# A minibinder against a putative DNA-binding protein

We start with a helical minibinder of 71 residues, which rests mainly by its third helix, the following loop and its fourth helix against a putative DNA-binding protein from the Terrabacteria group.

Starting design: MSDKFAVFKKYFERKGLPDLDEDEVPSALGLDEDEFEDLVNLLVQKAGGTIDAAANLSAERIEVLIEEFKQ

Target: MEGFTSINYGGNKTMESKQEIINLLNTSNLEYEVISHEAVFTIDEMLALNLPKAKFVAKNLFVRDDKKRNYFLFVVREEKMVNLKQIRERINSCPLSFASESDLYQYLSLPKGAVTPFGVINDKTHNVKVYIDADFKHSLIGVHPNENTATVWLKTKDLVDLIKQHGNQVEYIDF

The predicted pose of the binder on its target:
């Protein structure tokens, strides 16, 4: 008997993925807060929710090099604008561009609108490298739990430790 | 590649140019290739962090962002 992911009519991967993240946080004995909300697809929509602790919410950018060999997740203060030409030099990379929703699904098993560092839990090859805005150091961070209908706040250090434990590279950087 | 040009279809429809070819988009915006790429990167970052997420922006939002970019 092979194990299969149960697929309900109308169910989707994101609902199962959110519960997987919550279970991970609970079994890791980590402190967190979660708020469910309507689906959001843009930074403006996220900010319009007026959630508590909105100032800790990250903007997450899925990025690749021009050879489509290396993939990066930039976790950034929402008010910053990342310069890919500048960041390329800081991380010593080939030219950078934004990855697609198809890439997002392939590498992180994430649906549209749900770019998040929690997605690295799905990265079995450990190919995605995470760069976290140094402004989140010693702070809380708010990110989606692998679906865009909820937001989780936890200590940034705890998020970094989970990413490291999974086996992906993660570092702080000034964006 | 077509994703980064498709987001501008809404903008040019509002400007009365519904049949603009993809290769004409940067010059129609008055931008060179580097400036166009910078504008695309701006739109992506306001949307949802992947190249195709810019389609989630409204035509009105795209217009405002283009005008702010060109200041």

In the binder's third helix, D38 forms a salt bridge with target K85, N41 and V44 lean on target F98, and Q45 reaches in among target L61, M81, V82 and F98. Further along, binder G49 and I51 pair their backbones with those of target F62 and A99. The structures and outcomes here are all computed, and none is confirmed by experiment. Each mutant is made from the best design so far, the incumbent, and compared with it.

Mutant 1. Q45N, in the third helix, is predicted to improve binding and becomes the incumbent. Asparagine keeps the amide but is one carbon shorter. It gives up target L61 and F98, stays against M81 and V82, still hydrogen-bonds to the V82 backbone, and adds a bond from its own backbone to target K59. Binder N41 and G49 gain bonds to the backbones of target L84 and N60, while binder K46 loses its bond to target I43. The shorter side chain may let the helix settle more comfortably.

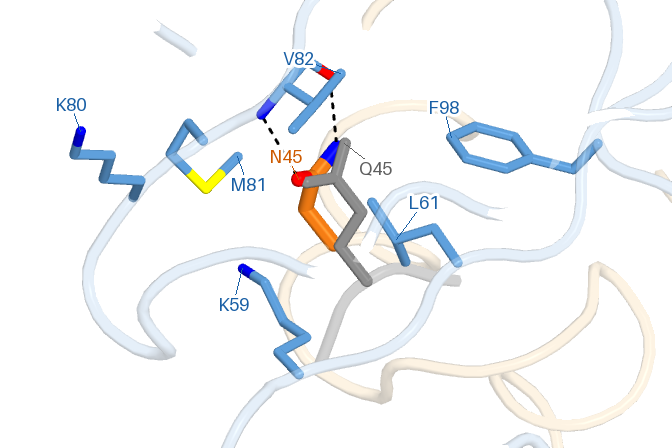
Q45N, with the old side chain in gray, the new one in orange, and target residues including K59, M81 and V82 in blue. Only one of the repeated predictions is pictured each time, with dashes for its possible hydrogen bonds; the text follows the consensus of the predictions, so the two can differ.

Mutant 2. With D3Y, N45Q and I51F, predicted affinity decreases sharply. Y3, in the first helix, makes no lasting contact, and F51, in the fourth, keeps the isoleucine's partners while also leaning on target A99. Glutamine reaches target L61 and F98 again, but binder N41 loses its bonds to the backbone of target V82 and L84. Undoing Q45N plausibly contributes, though we cannot separate the three substitutions.

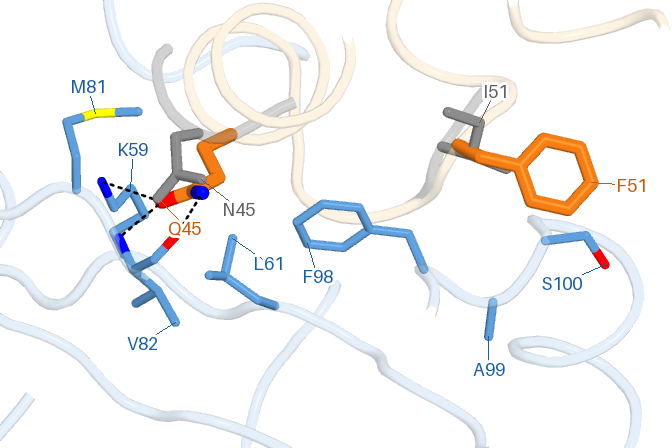
N45Q and I51F, with target L61, M81, V82, F98, A99 and S100.

Mutant 3. V44L, A47F and T50D together are predicted to impair binding severely. In the incumbent, V44 rests on target F98, A47 pairs its backbone with target I43, and the loop residue T50 lies against target F62, A99, S100 and L104. The mutant cannot be placed reliably, so we have no new contacts to read. Extra bulk in the helix, or a charge beside those nonpolar groups, may be hard to accommodate.

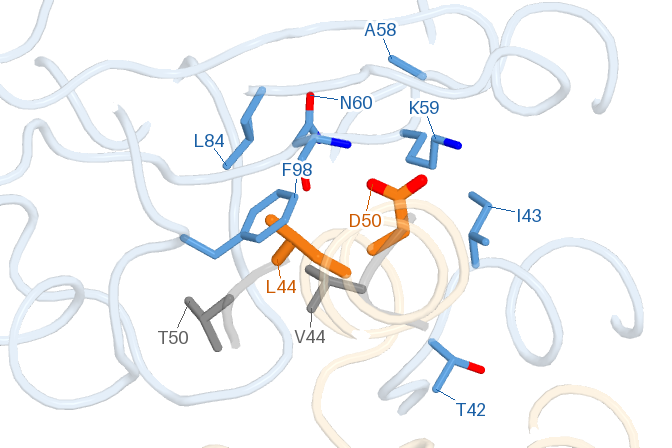
T50D and V44L, overlaid on the incumbent's pose, with target residues including I43, K59, N60 and F98.

Mutant 4. F5Y leaves predicted affinity essentially unchanged and is not kept. It adds a hydroxyl to a ring in the first helix, and neither version of the ring engages the target steadily.

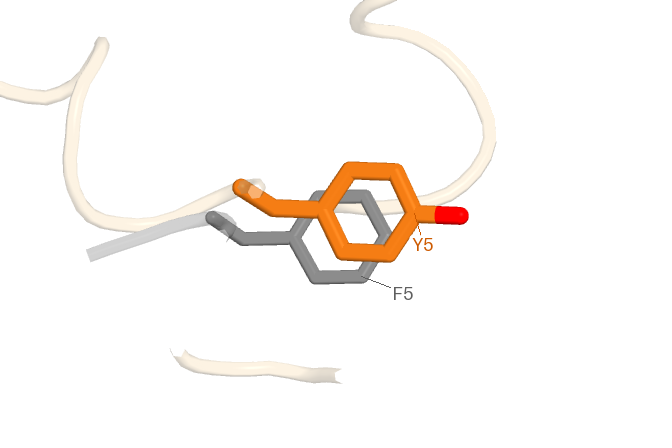
F5Y, with no target residue near enough to draw.

Mutant 5. The N45W mutant is predicted to bind far more weakly. The small amide that sits against target M81 and bonds to the V82 backbone gives way to a large indole, and the binder's placement becomes uncertain. Tryptophan probably cannot reproduce that fit.

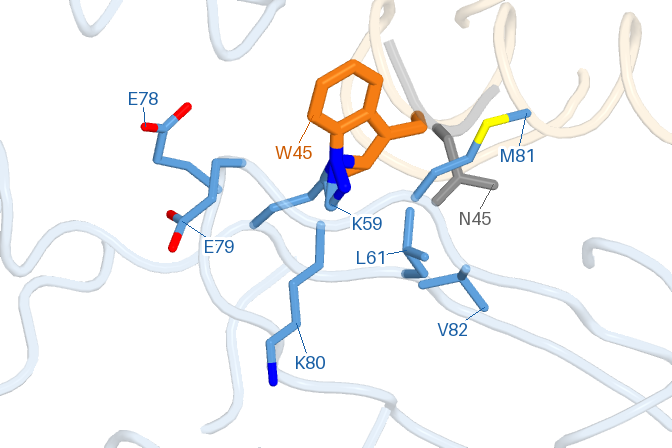
N45W, with target residues including K59, L61, M81 and V82.

Mutant 6. With V25I, in the second helix, predicted affinity increases, and we have a new incumbent. Neither valine nor isoleucine holds a contact with the target. Elsewhere, binder T50 comes away from target A99, and binder D52 from target S100, so the contacts do not explain the gain. The extra carbon might improve the binder's internal packing.

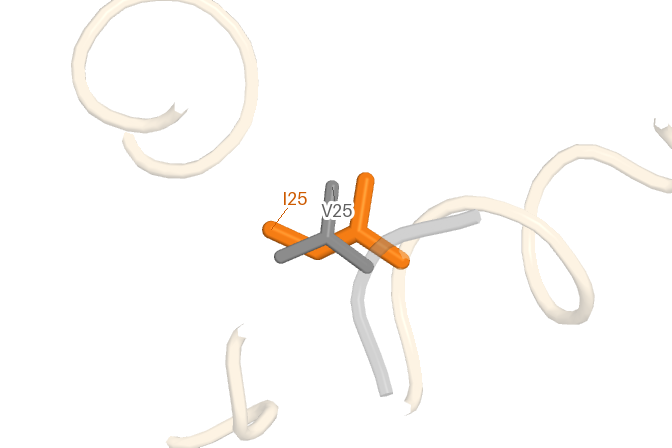
V25I, with no target residue within drawing range.

Mutant 7. Combining S27A, A28L and N41D is predicted to impair binding greatly. The first two lie in the second helix, off the interface before and after. D41 stays against target F98 but lacks the asparagine's hydrogen bonds to the backbone of target V82 and L84, and binder I51 loses touch with F98. These losses may matter, but the distant substitutions could share the blame.

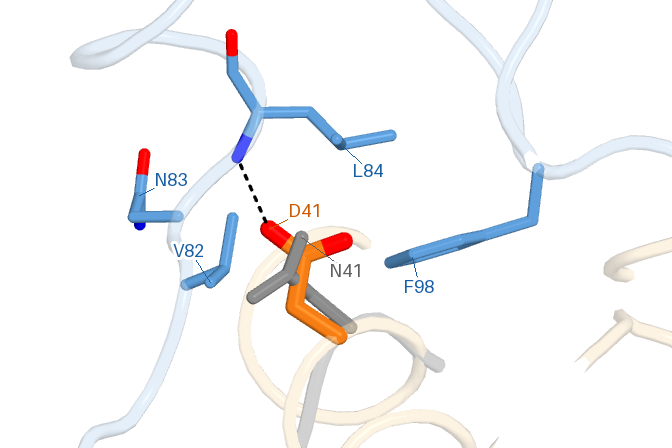
N41D, with target V82, N83, L84 and F98.

Mutant 8. Predicted affinity decreases with I51T. Threonine preserves the backbone bond to target A99 and the contact with F98, but no longer rests on S100. Binder N41 also loses its bond to target L84. A smaller, more polar side chain seems to support this end of the fourth helix less well.

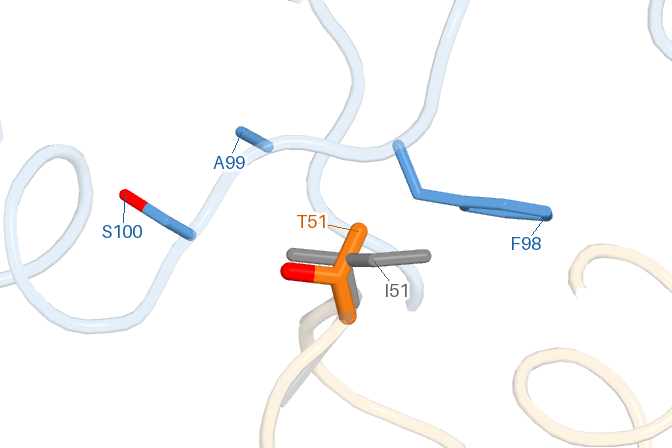
I51T, with target F98, A99 and S100.

Mutant 9. A28L, now on its own, is predicted to impair binding. Neither residue has a steady partner on the target, and binder D52 merely regains target S100, so the interface offers no explanation. Leucine may crowd the binder's own fold, and it could account for part of the loss in mutant 7.

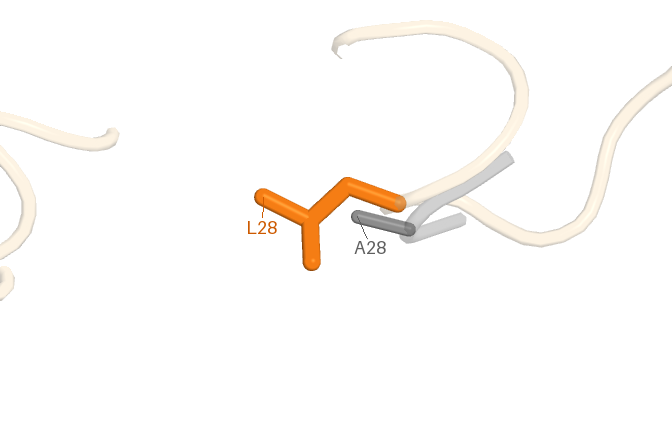
A28L, with no target residue close enough to show.

Mutant 10. The mutant carrying D3E, E37D and N41D is predicted to bind more weakly. Binder position 3 only grazes target S100 with either acid, and position 37, in the third helix, stays out of contact. D41 again keeps target F98 while the bonds to the V82 and L84 backbone disappear. That is the visible loss, although nothing here isolates it as the cause.

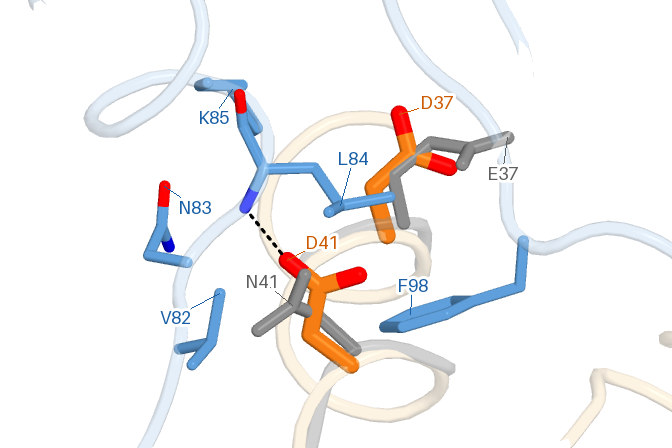
N41D and E37D, with target V82, N83, L84, K85 and F98.

Mutant 11. P26L makes no appreciable difference to predicted affinity, and the incumbent stays. This second-helix position remains off the interface. Binder D52 picks up target S100 while binder I51 lets go of target F98, shifts that may offset each other.

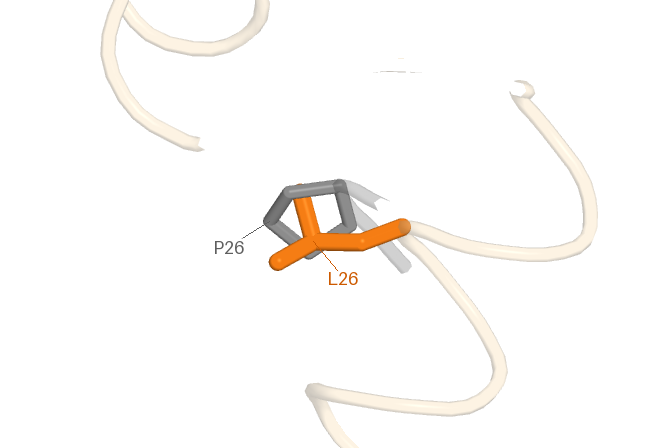
P26L, with no target residue near enough to appear.

Mutant 12. With G48D, N56F and R61N, predicted affinity decreases steeply. The loop glycine only brushes target I43, K59, N60 and L61, whereas aspartate presses against I43 and K59 and bonds to the N60 backbone. Next door, binder A47 loses its backbone bond to target I43. In the fourth helix, F56 keeps target F41 and adds K112, and in the fifth, N61 gives up the salt bridge to target D44. Added contacts, then, need not mean a better design. The loop may depend on glycine's small size or backbone freedom, but any of the three substitutions could contribute.

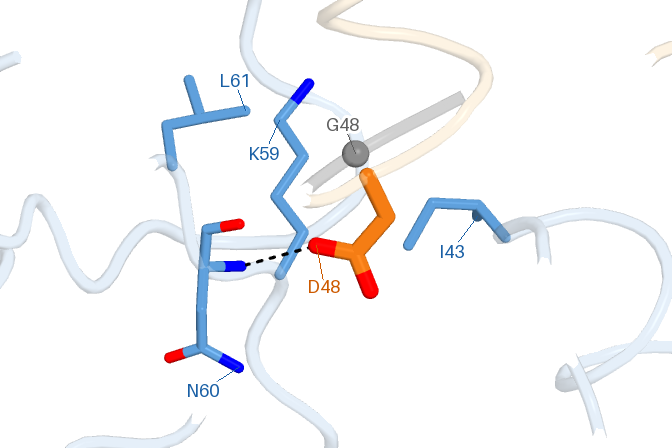
G48D, with target I43, K59, N60 and L61.

Mutant 13. N45Y is predicted to impair binding severely. As with tryptophan, no dependable arrangement of the complex emerges. An aromatic ring appears too large for the place asparagine occupies beside target M81 and V82.

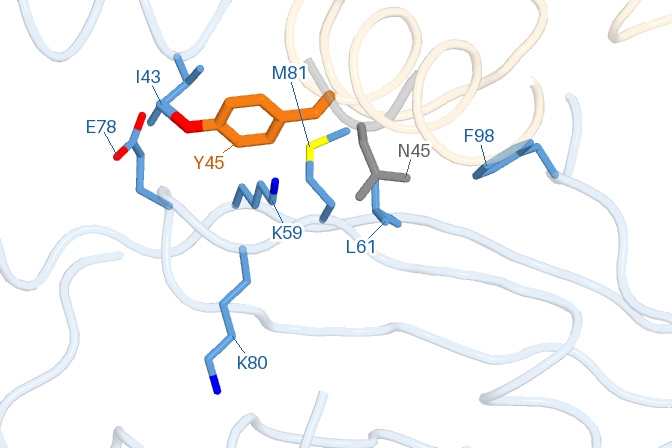
N45Y, with target residues including K59, L61, M81 and F98.

Mutant 14. The N45E mutant is predicted to bind much more weakly, and its position on the target is unresolved. Glutamate is about the size of the original glutamine, so bulk alone is an unlikely reason. Unlike either amide, its charged side chain cannot donate a hydrogen bond, which may be what the backbone of target V82 requires.

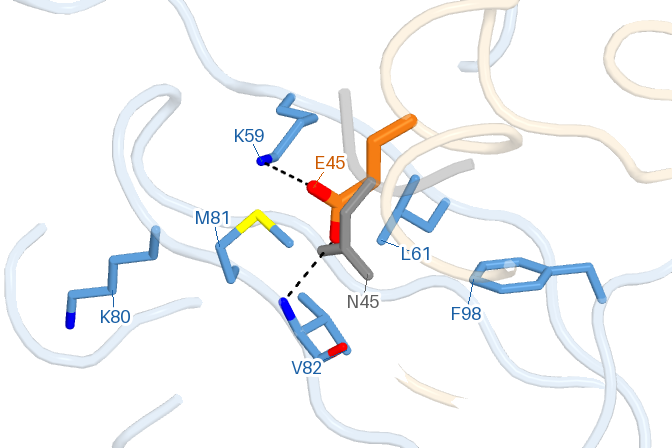
N45E, with target K59, L61, K80, M81, V82 and F98.

Mutant 15. P26L, N41D and R61Q together are predicted to improve binding, and all three pass into the incumbent. This time D41 holds the bond to the target L84 backbone, presumably by accepting from its NH, and stays against F98, though the bond to V82 goes. L26 remains off the interface, and Q61 trades the salt bridge with target D44 for a faint touch on T42. Binder D34 and D38 gain hydrogen bonds to target K85 and N83, and binder N45 now bonds to target K59 through its side chain, while binder A47 and G49 lose backbone bonds to target I43 and N60. The third helix seems to adjust its seating. Since P26L alone is neutral and N41D also appears in losing mutants, we can credit only the combination.

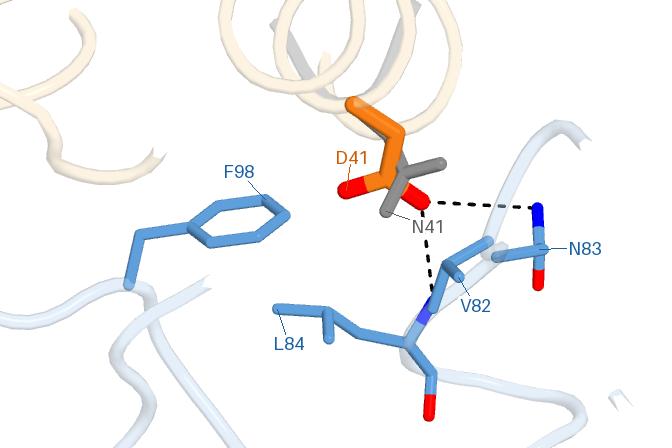
N41D, beside target V82, N83, L84 and F98.

Mutant 16. With D38P, predicted affinity decreases greatly. Aspartate supplies a hydrogen bond to target N83 and a salt bridge to K85, and proline supplies neither. Binder D34 and D41 also lose their bonds to target K85 and L84. Proline lacks a backbone NH, so it may distort the third helix as well as removing the charge.

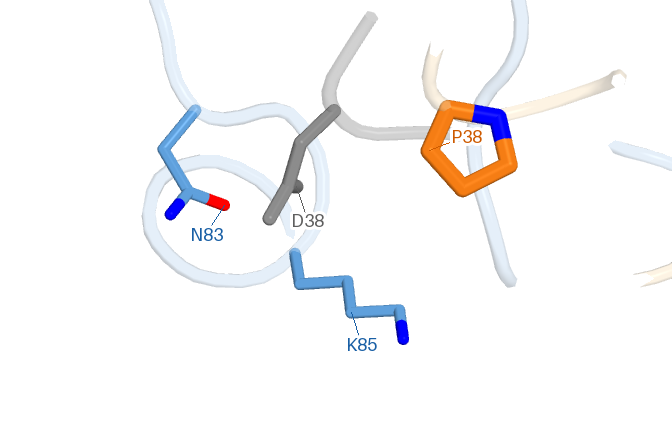
D38P, with target N83 and K85.

The best design overall is mutant 15. It carries V25I, P26L, N41D, Q45N and R61Q, has a confidently modelled interface, and is predicted to bind far more tightly than the starting design.

Final design: MSDKFAVFKKYFERKGLPDLDEDEILSALGLDEDEFEDLVDLLVNKAGGTIDAAANLSAEQIEVLIEEFKQ

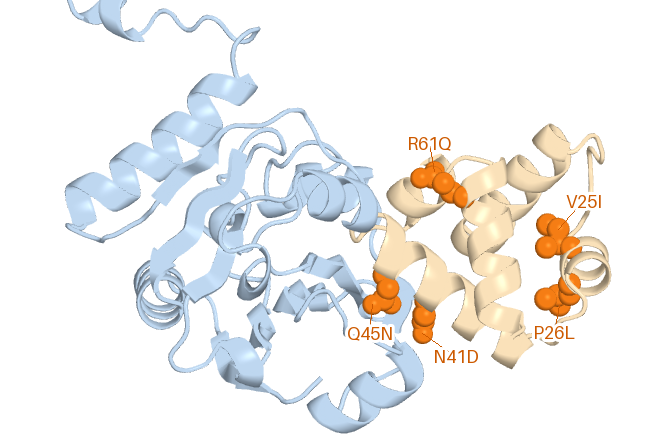
The final complex, with the target in pale blue, the binder in pale orange, and side chains that differ from the start as orange spheres.

So what does this target want from a binder? The predictions favor a third helix that lays short polar side chains along target M81 to K85. At binder position 45 they favor asparagine, with glutamine behind it and aromatic rings or glutamate far behind. At position 38 they favor keeping aspartate opposite target N83 and K85. Position 41 can be asparagine or, in the right company, aspartate, and every mutant that loses its bond to the target L84 backbone is predicted to bind more weakly.

The best design also keeps binder V44 against target F98, backbone bonds from binder K46, G49 and I51 to target I43, F62 and A99, and binder T50 and D52 along target S100 and E101. Isoleucine is favored over threonine at binder position 51. The predictions argue against proline at 38 and, less certainly because those substitutions come in groups, against added bulk or charge from 44 through the loop. Residues away from the target count too: in the binder's second helix, the predictions favor isoleucine over valine at 25 and alanine over leucine at 28.